Binder variants against a Phytoplasma glycoprotease family protein

The target is a glycoprotease family protein from Phytoplasma.

Target sequence: MNHNQMKKYIILDTSAAFQLVTLIDDEKIISIQKNTKSRTFVENMIPLIDIVLKESNISLKELNGIIVGVGPGSFTGIKVAVLTAKMLASELSIPLYRISSLLLLSSGYSDVLLTPKVAINENSFYSLSLANNKVILPEKNYSSTFLKDFPNHLLITEKTFRLSPVQVFFYMQKVTEPHHLVPNYCIPYLNETMKERSNE

Starting binder sequence: SIKERIDRIAEDVVDDDFDDVDDDERERRISLTEFFVENLKLDDEDGSDVQDEDKDRAWAKLGFQLYKLLKKYLK

Predicted structure:
């Protein structure tokens, strides 16, 4: 095999106003599929995965890891992506990785100063701020007025997101207890450890 | 009852698929779909008691689709 250590990852994120599935082979993006119809995020999660696999000519068995955006963002969207990622990683017996959705969806921007944000309403955003790839404003809900003090705003949409696999690998964290993976919300795993609750 | 509703929805979702499968496979599909929907509903953090059949059907379809995806590639 010419690339004995080439690794294949699938990225799931449904935190923003769109649903994203991406296949990565080594450090290259092979396929990107997205869905912008928010009322269909639940029913399209699996079909998008299937399309990505077919386009890439990759079997589920060939995946080496699953990367999931854990928010912040839409509660239902995050729940769909996280639950699907947990189930797949468990059934395939492969590592599960979590990543901030803000860091994921802005990962392809190389600006020294960057303030990625996702709209909550007219006056507030989920956001963080970066300087030299280090978080200087922690991730949470901020008013539009407060964010004026931070430079280089990036409103994340299906047209502005940009991915860098290298940066994704830098920001992602391996999930050591998948049943405890929550984006500040307790999402029960389908086993005897489903009783853990958080995010109240 | 909520269980009877979930059972009916799971059967509808599985039977709406055009696969011609034997009774044993049909029961496995229904059982796994029901299990998936029940576990999602029980842990819904929005606190709503609203019986939203369209939402339940969407979750049932996710569970069934996940089962089919795994079966297609693993078994």
């Amino acid at each position: 095999m010419n690339h004995n250590q080439m690794k294949k990852y699938i990225i799931l994120d449904t935190s923003a106003a769109f649903q994203l599935v991406t296949l990565i082979d080594d450090e290259k993006i092979i396929s990107i599929q997205k869905n912008t119809k928010s009322r269909t995020f639940v029913e399209n999660m699996i079909p998008l995965i299937d399309i990505v696999l077919k386009e890439s000519n990759i079997s589920l068995k060939e995946l080496n890891g699953i990367i999931v955006g854990v928010g912040p963002g839409s509660f239902t969207g995050i729940k769909v992506a996280v639950l699907t990622a947990k189930m797949l990683a468990s059934e395939l017996s492969i590592p599960l990785y979590r990543i901030s959705s803000l860091l994921l969806l802005s990962s392809g921007y190389s600006d020294v100063l960057l303030t990625p944000k996702v709209a909550i309403n007219e006056n507030s955003f989920y956001s963080l701020s970066l300087a030299n790839n280090k978080v200087i404003l922690p991730e949470k809900n901020y008013s539009s007025t407060f964010l004026k003090d931070f430079p280089n705003h990036l409103l994340i949409t299906e047209k502005t997101f940009r991915l860098s696999p290298v940066q994704v690998f830098f920001y992602m964290q391996k999930v050591t207890e998948p049943h405890h993976l929550v984006p500040n919300y307790c999402i029960p795993y389908l086993n005897e450890t489903m009783k853990e609750r958080s995010n109240e | 009852s909520i269980k009877e509703r979930i059972d009916r929805i799971a059967e509808d979702v599985v039977d709406d698929d055009f696969d011609d499968v034997d009774d044993d496979e049909r029961e496995r599909r229904i059982s796994l779909t029901e299990f998936f929907v029940e576990n999602l509903k029980l842990d819904d953090e929005d606190g709503s008691d609203v019986q939203d059949e369209d939402k339940d059907r969407a979750w049932a379809k996710l569970g069934f689709q996940l089962y089919k995806l795994l079966k297609k590639y693993l078994k």

All structures and binding outcomes here are computed predictions, and none comes from an assay.

1. What does Asp43Ile, in the binder's second helix, do to the starting design? It is predicted to boost binding, and the variant becomes the best design so far. Asp43 only grazes target Lys79, whereas Ile43 rests against target Lys79, Leu83 and Pro183 and makes a backbone hydrogen bond to Tyr185. A branched hydrocarbon probably suits this largely nonpolar patch better than a carboxylate.

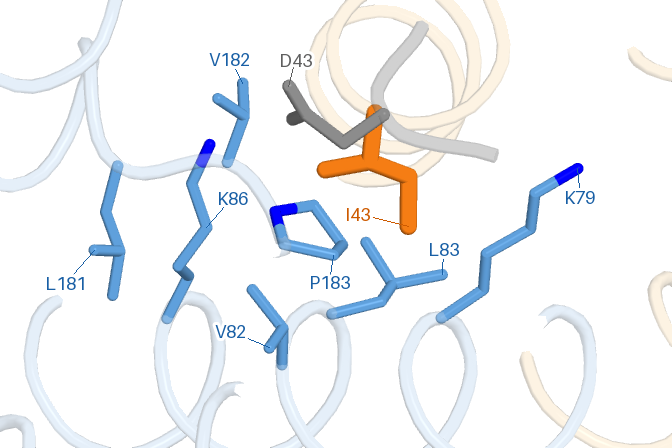
Asp43Ile near target Lys79, Leu83 and Pro183, with the old side chain gray, the new one orange and target residues blue. In every panel, a dashed line is a polar contact in that particular model; only those that persist from model to model count as bonds in the text.

2. How does Phe35Glu, in the same helix, fare? Predicted affinity rises sharply, and the swap is kept. Phe35 lies against target Met87 and Ser90; Glu35 retains Met87 but sits near the like charge of target Glu91, so its own contacts do not explain the gain. Changes elsewhere may contribute, including a new hydrogen bond from binder Ser48 to target Lys79.

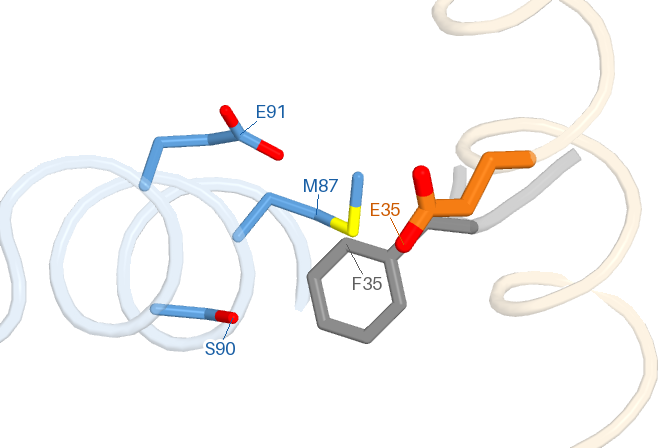
Phe35Glu beside target Met87, Ser90 and Glu91.

3. What follows from Leu62Met in the binder's third helix? The variant is predicted to bind much more weakly and is set aside. Met62 keeps leucine's contacts with target Val42 and Ile46 and also reaches Val80 and Thr84. The contacts offer no clear reason for the loss, and show that touching more residues need not help.

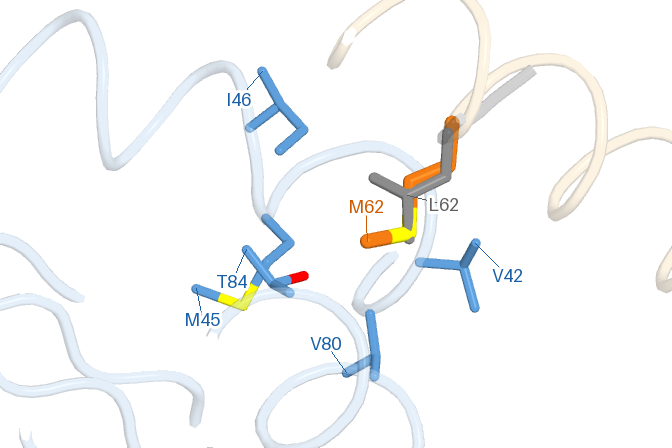
Leu62Met among target Val42, Ile46, Val80 and Thr84.

4. What if Leu62Met comes with Phe18Gly in a loop and Asp56Leu in the third helix? The combination is predicted to stabilize the complex, and all three swaps carry forward. Met62 now meets target Met45 as well as Val42 and Ile46, while binder positions 18 and 56 make no lasting target contact before or after. Given round 3, methionine's effect may depend on its surroundings, but no single swap can take the credit.

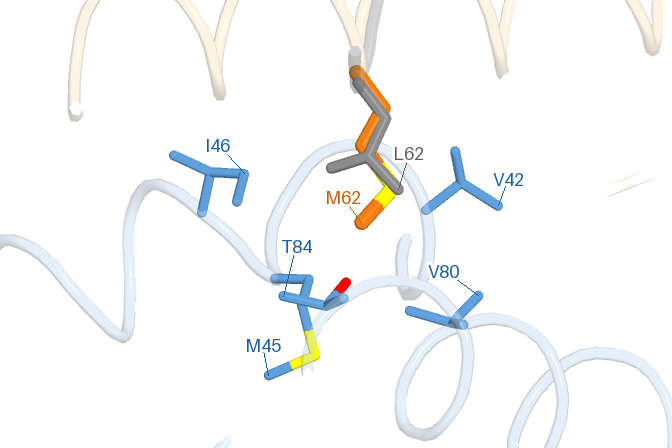
Leu62Met with target Val42, Met45 and Ile46.

5. How do Asp49Glu in a loop and Tyr73Ile and Leu74Trp in the third helix act together? Predicted affinity falls steeply, so the best design so far stands. The binder shifts, and position 49 loses its salt bridge to target Lys79. Ile73 contacts target Leu60, Lys61 and Leu92 but cannot supply tyrosine's hydrogen bond to Asp50. Trp74 merely brushes target Glu91, where leucine lay against Lys61 and Leu92. Any of these losses could matter.

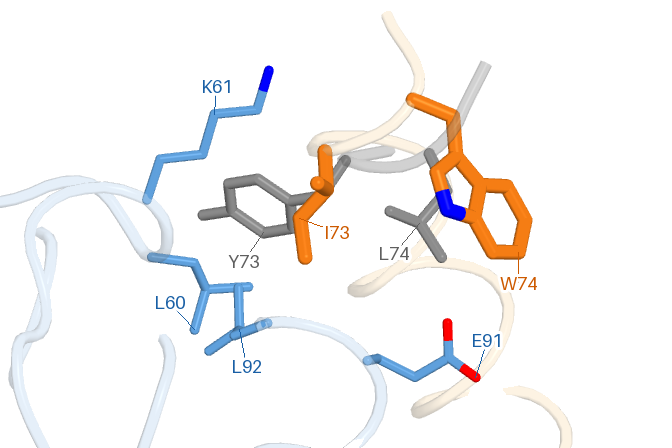
Tyr73Ile and Leu74Trp near target Leu60, Lys61, Glu91 and Leu92.

6. What is the effect of Lys72Glu in the third helix? It is predicted to diminish binding greatly and is dropped. Lys72 forms a salt bridge with target Asp50, despite lying near target Lys54, while Glu72 finds no stable partner. Losing that charge pair is the likely cause.

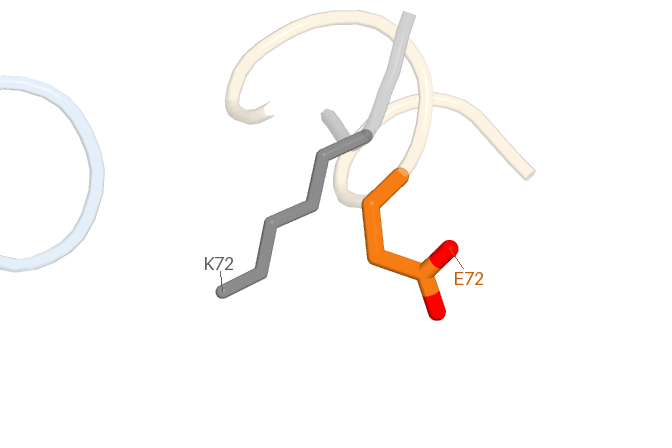
Lys72Glu, with no target residue close enough to be drawn.

7. What comes of pairing Glu35Lys in the second helix with Phe64Leu in the third? This variant is predicted to bind more tightly and becomes the best design so far. Lys35 keeps the contact with target Met87 and replaces the like-charge encounter with Glu91 by a salt bridge. Neither residue at binder position 64 steadily touches the target. The charge reversal is a plausible explanation, though this round does not isolate it.

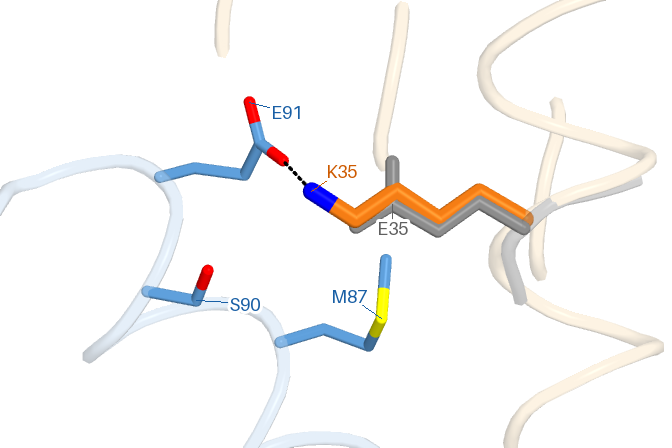
Glu35Lys beside target Met87, Ser90 and Glu91.

8. How does the binder respond to Glu45Leu, in the loop after its second helix? Predicted affinity is about the same, and Glu45 stays. Glutamate contacts target Phe75, Tyr185 and Leu190 and pairs with Lys79, whereas leucine retains only Tyr185. That salt bridge may be dispensable because other acidic residues in the binder's loop also engage target Lys79.

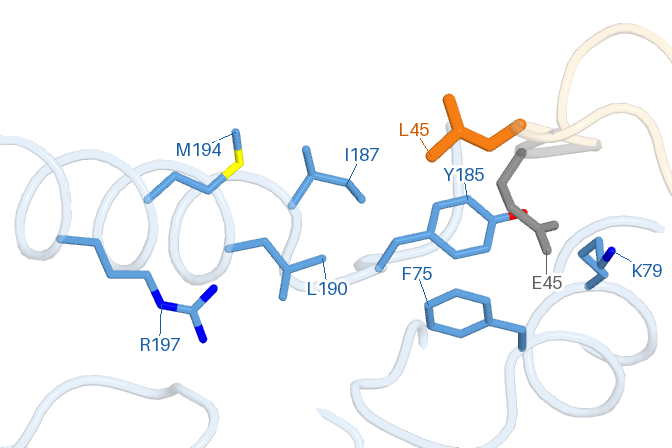
Glu45Leu near target Phe75, Lys79, Tyr185 and Leu190.

9. What does Phe36Met do in the second helix? Predicted binding hardly moves, and the swap is not adopted. Both side chains lie against target Leu83 and Met87, suggesting that this spot accepts nonpolar bulk with or without an aromatic ring.

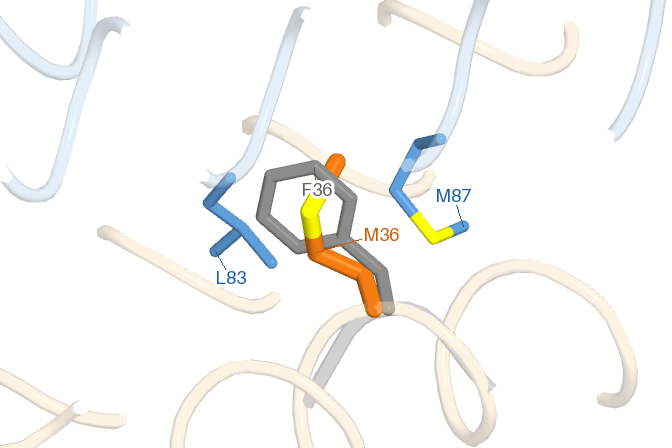
Phe36Met against target Leu83 and Met87.

10. Where does Ala58Lys, in the third helix, leave the design? The complex is predicted to be about as stable, so alanine remains. Ala58 just skims target Val42, and the longer lysine makes only glancing contact with target Arg39, Val42 and Glu43. The position seems to lie at the rim of the interface.

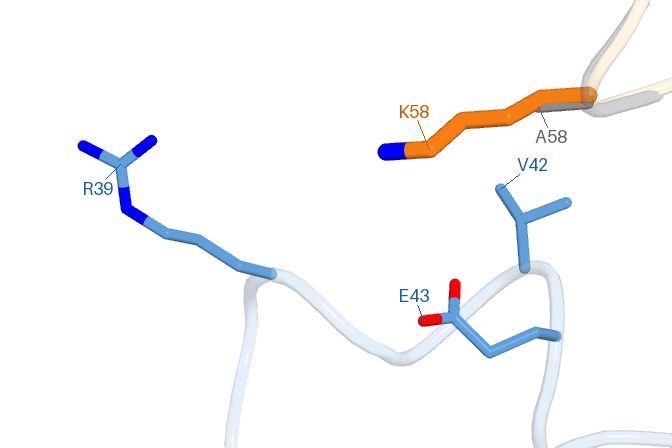
Ala58Lys near target Arg39, Val42 and Glu43.

11. What happens with Leu42Tyr in the second helix? Predicted affinity holds roughly level, and leucine is retained. Leu42 touches target Ser198. Tyr42 spreads over target His180, Val182 and Arg197 and makes backbone-mediated hydrogen bonds with Arg197 and Ser198. The contacts do not reveal why these additions bring no benefit.

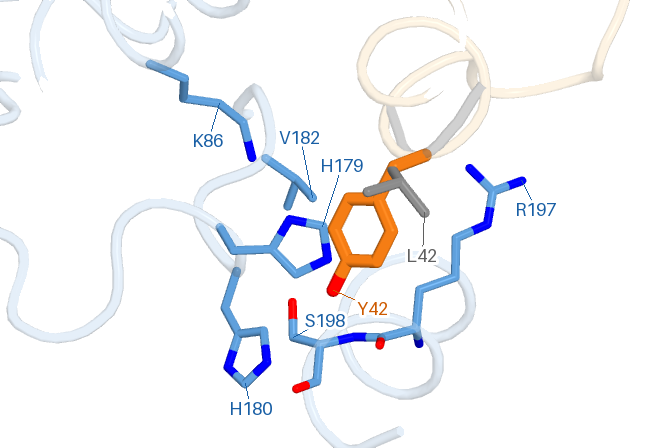
Leu42Tyr among target His180, Val182, Arg197 and Ser198.

12. How does Leu74Asn, near the end of the third helix, compare? Predicted binding is essentially unchanged, and the best design so far stands. Leucine's packing against target Lys61 and Leu92 gives way to a backbone hydrogen bond with Lys61. A nonpolar side chain therefore appears optional here.

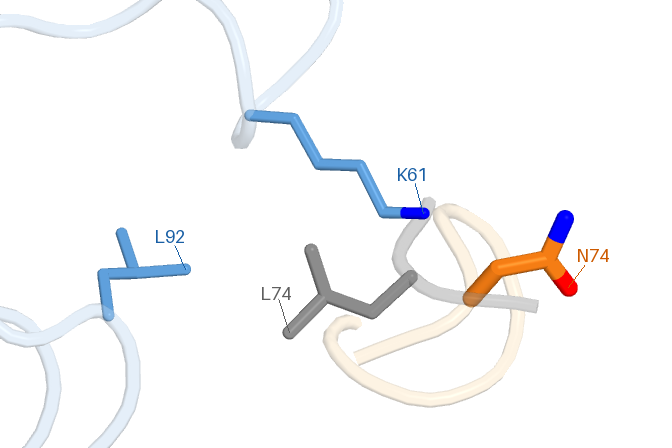
Leu74Asn beside target Lys61 and Leu92.

13. What results from Trp59Glu and Tyr73Glu, both in the third helix? They are predicted to destabilize the complex severely and are discarded. Trp59 covers target Val42, Lys79, Val80 and Leu83, but Glu59 scarcely reaches Val42. Glu73 stays against target Leu53, Ser59 and Leu60 and bonds to the Leu60 backbone, yet places a negative charge near Asp50, tyrosine's hydrogen-bond partner. Lost burial and repulsion may both contribute.

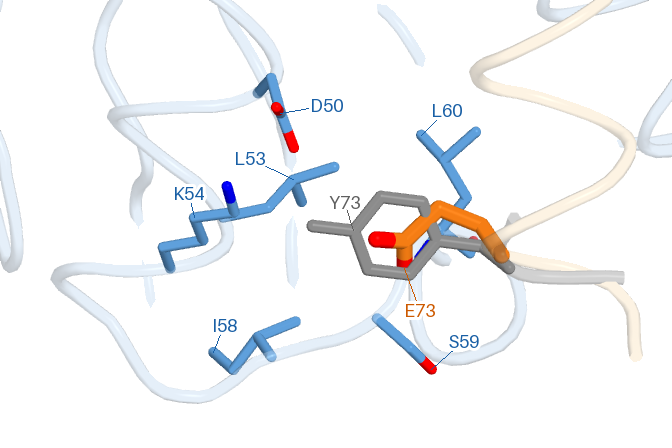
Tyr73Glu with target Asp50, Leu53, Ser59 and Leu60.

14. How do Leu32Phe and Leu42Glu in the second helix fare alongside Tyr73Trp in the third? Predicted affinity stays about where it was, and none is kept. Phe32 adds target Met87 to the existing Glu91 contact, while Glu42 leaves target Ser198 and only grazes Val182. Trp73 preserves tyrosine's contacts, including the hydrogen bond to target Asp50, and adds Lys54. Another aromatic hydrogen-bond donor seems acceptable, although the three effects could offset one another.

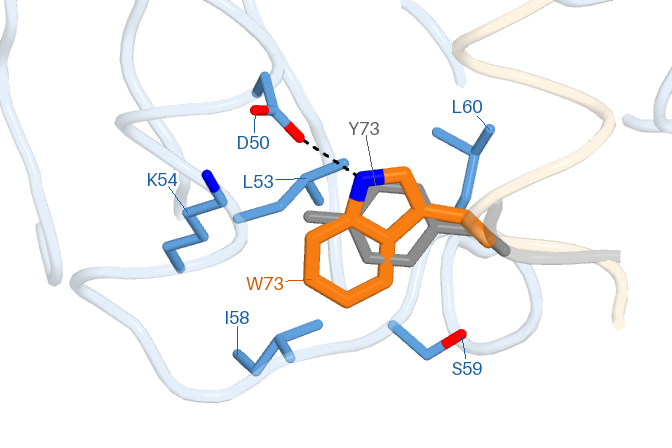
Tyr73Trp with target Asp50, Leu53, Lys54, Ser59 and Leu60.

15. What do Ile43Ser in the second helix and Leu70Glu and Tyr73Lys in the third do together? The variant is predicted to bind far more weakly and is not carried forward. Its placement on the target is too uncertain to describe new contacts. Possible causes are the loss of Ile43's packing, the removal of Tyr73's ring, and an acid replacing Leu70 beside target Glu91.

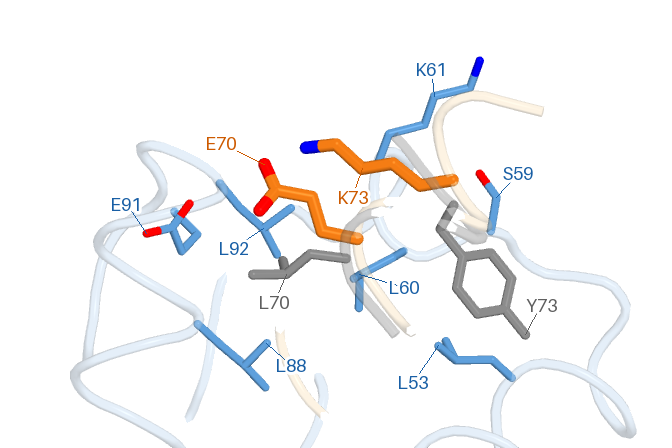
Tyr73Lys and Leu70Glu with target Leu53, Leu60, Glu91 and Leu92.

The best design overall is the one from round 7, which is predicted to bind much more tightly than the start. Relative to the starting binder, it carries Phe18Gly, Phe35Lys, Asp43Ile, Asp56Leu, Leu62Met and Phe64Leu, and its interface is modelled with confidence.

Final binder sequence: SIKERIDRIAEDVVDDDGDDVDDDERERRISLTEKFVENLKLIDEDGSDVQDEDKLRAWAKMGLQLYKLLKKYLK

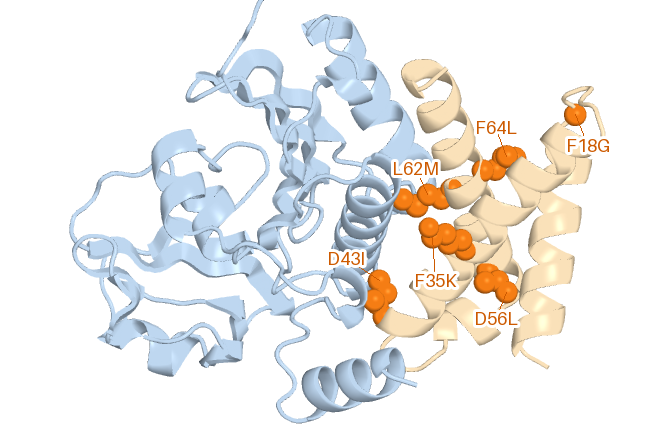
The final complex, with the target pale blue, the binder pale orange and side chains that differ from the start as orange spheres.

Against this target, the predictions favor nonpolar packing from two binder helices, flanked by complementary charges. In the second helix, they favor isoleucine over aspartate at 43, against target Leu83 and Pro183, and accept phenylalanine or methionine at 36. In the third, binder Trp59, Met62, Leu66 and Leu69 cover the target's nonpolar surface around Val42, Ile46, Val80 and Leu88, although 66 and 69 are never varied and methionine at 62 is favored only with accompanying swaps.

Among polar contacts, the clearest preference is for a positive side chain at binder position 72, facing target Asp50. Combined swaps also point to an aromatic hydrogen-bond donor at 73 and lysine at 35, opposite target Glu91. Binder positions 42, 45, 58 and 74 tolerate the single swaps tried, without predicted gain. The predictions disfavor an acid at 72, as well as combinations that remove the aromatic ring at 73 while also replacing Ile43, Asp49 or Trp59.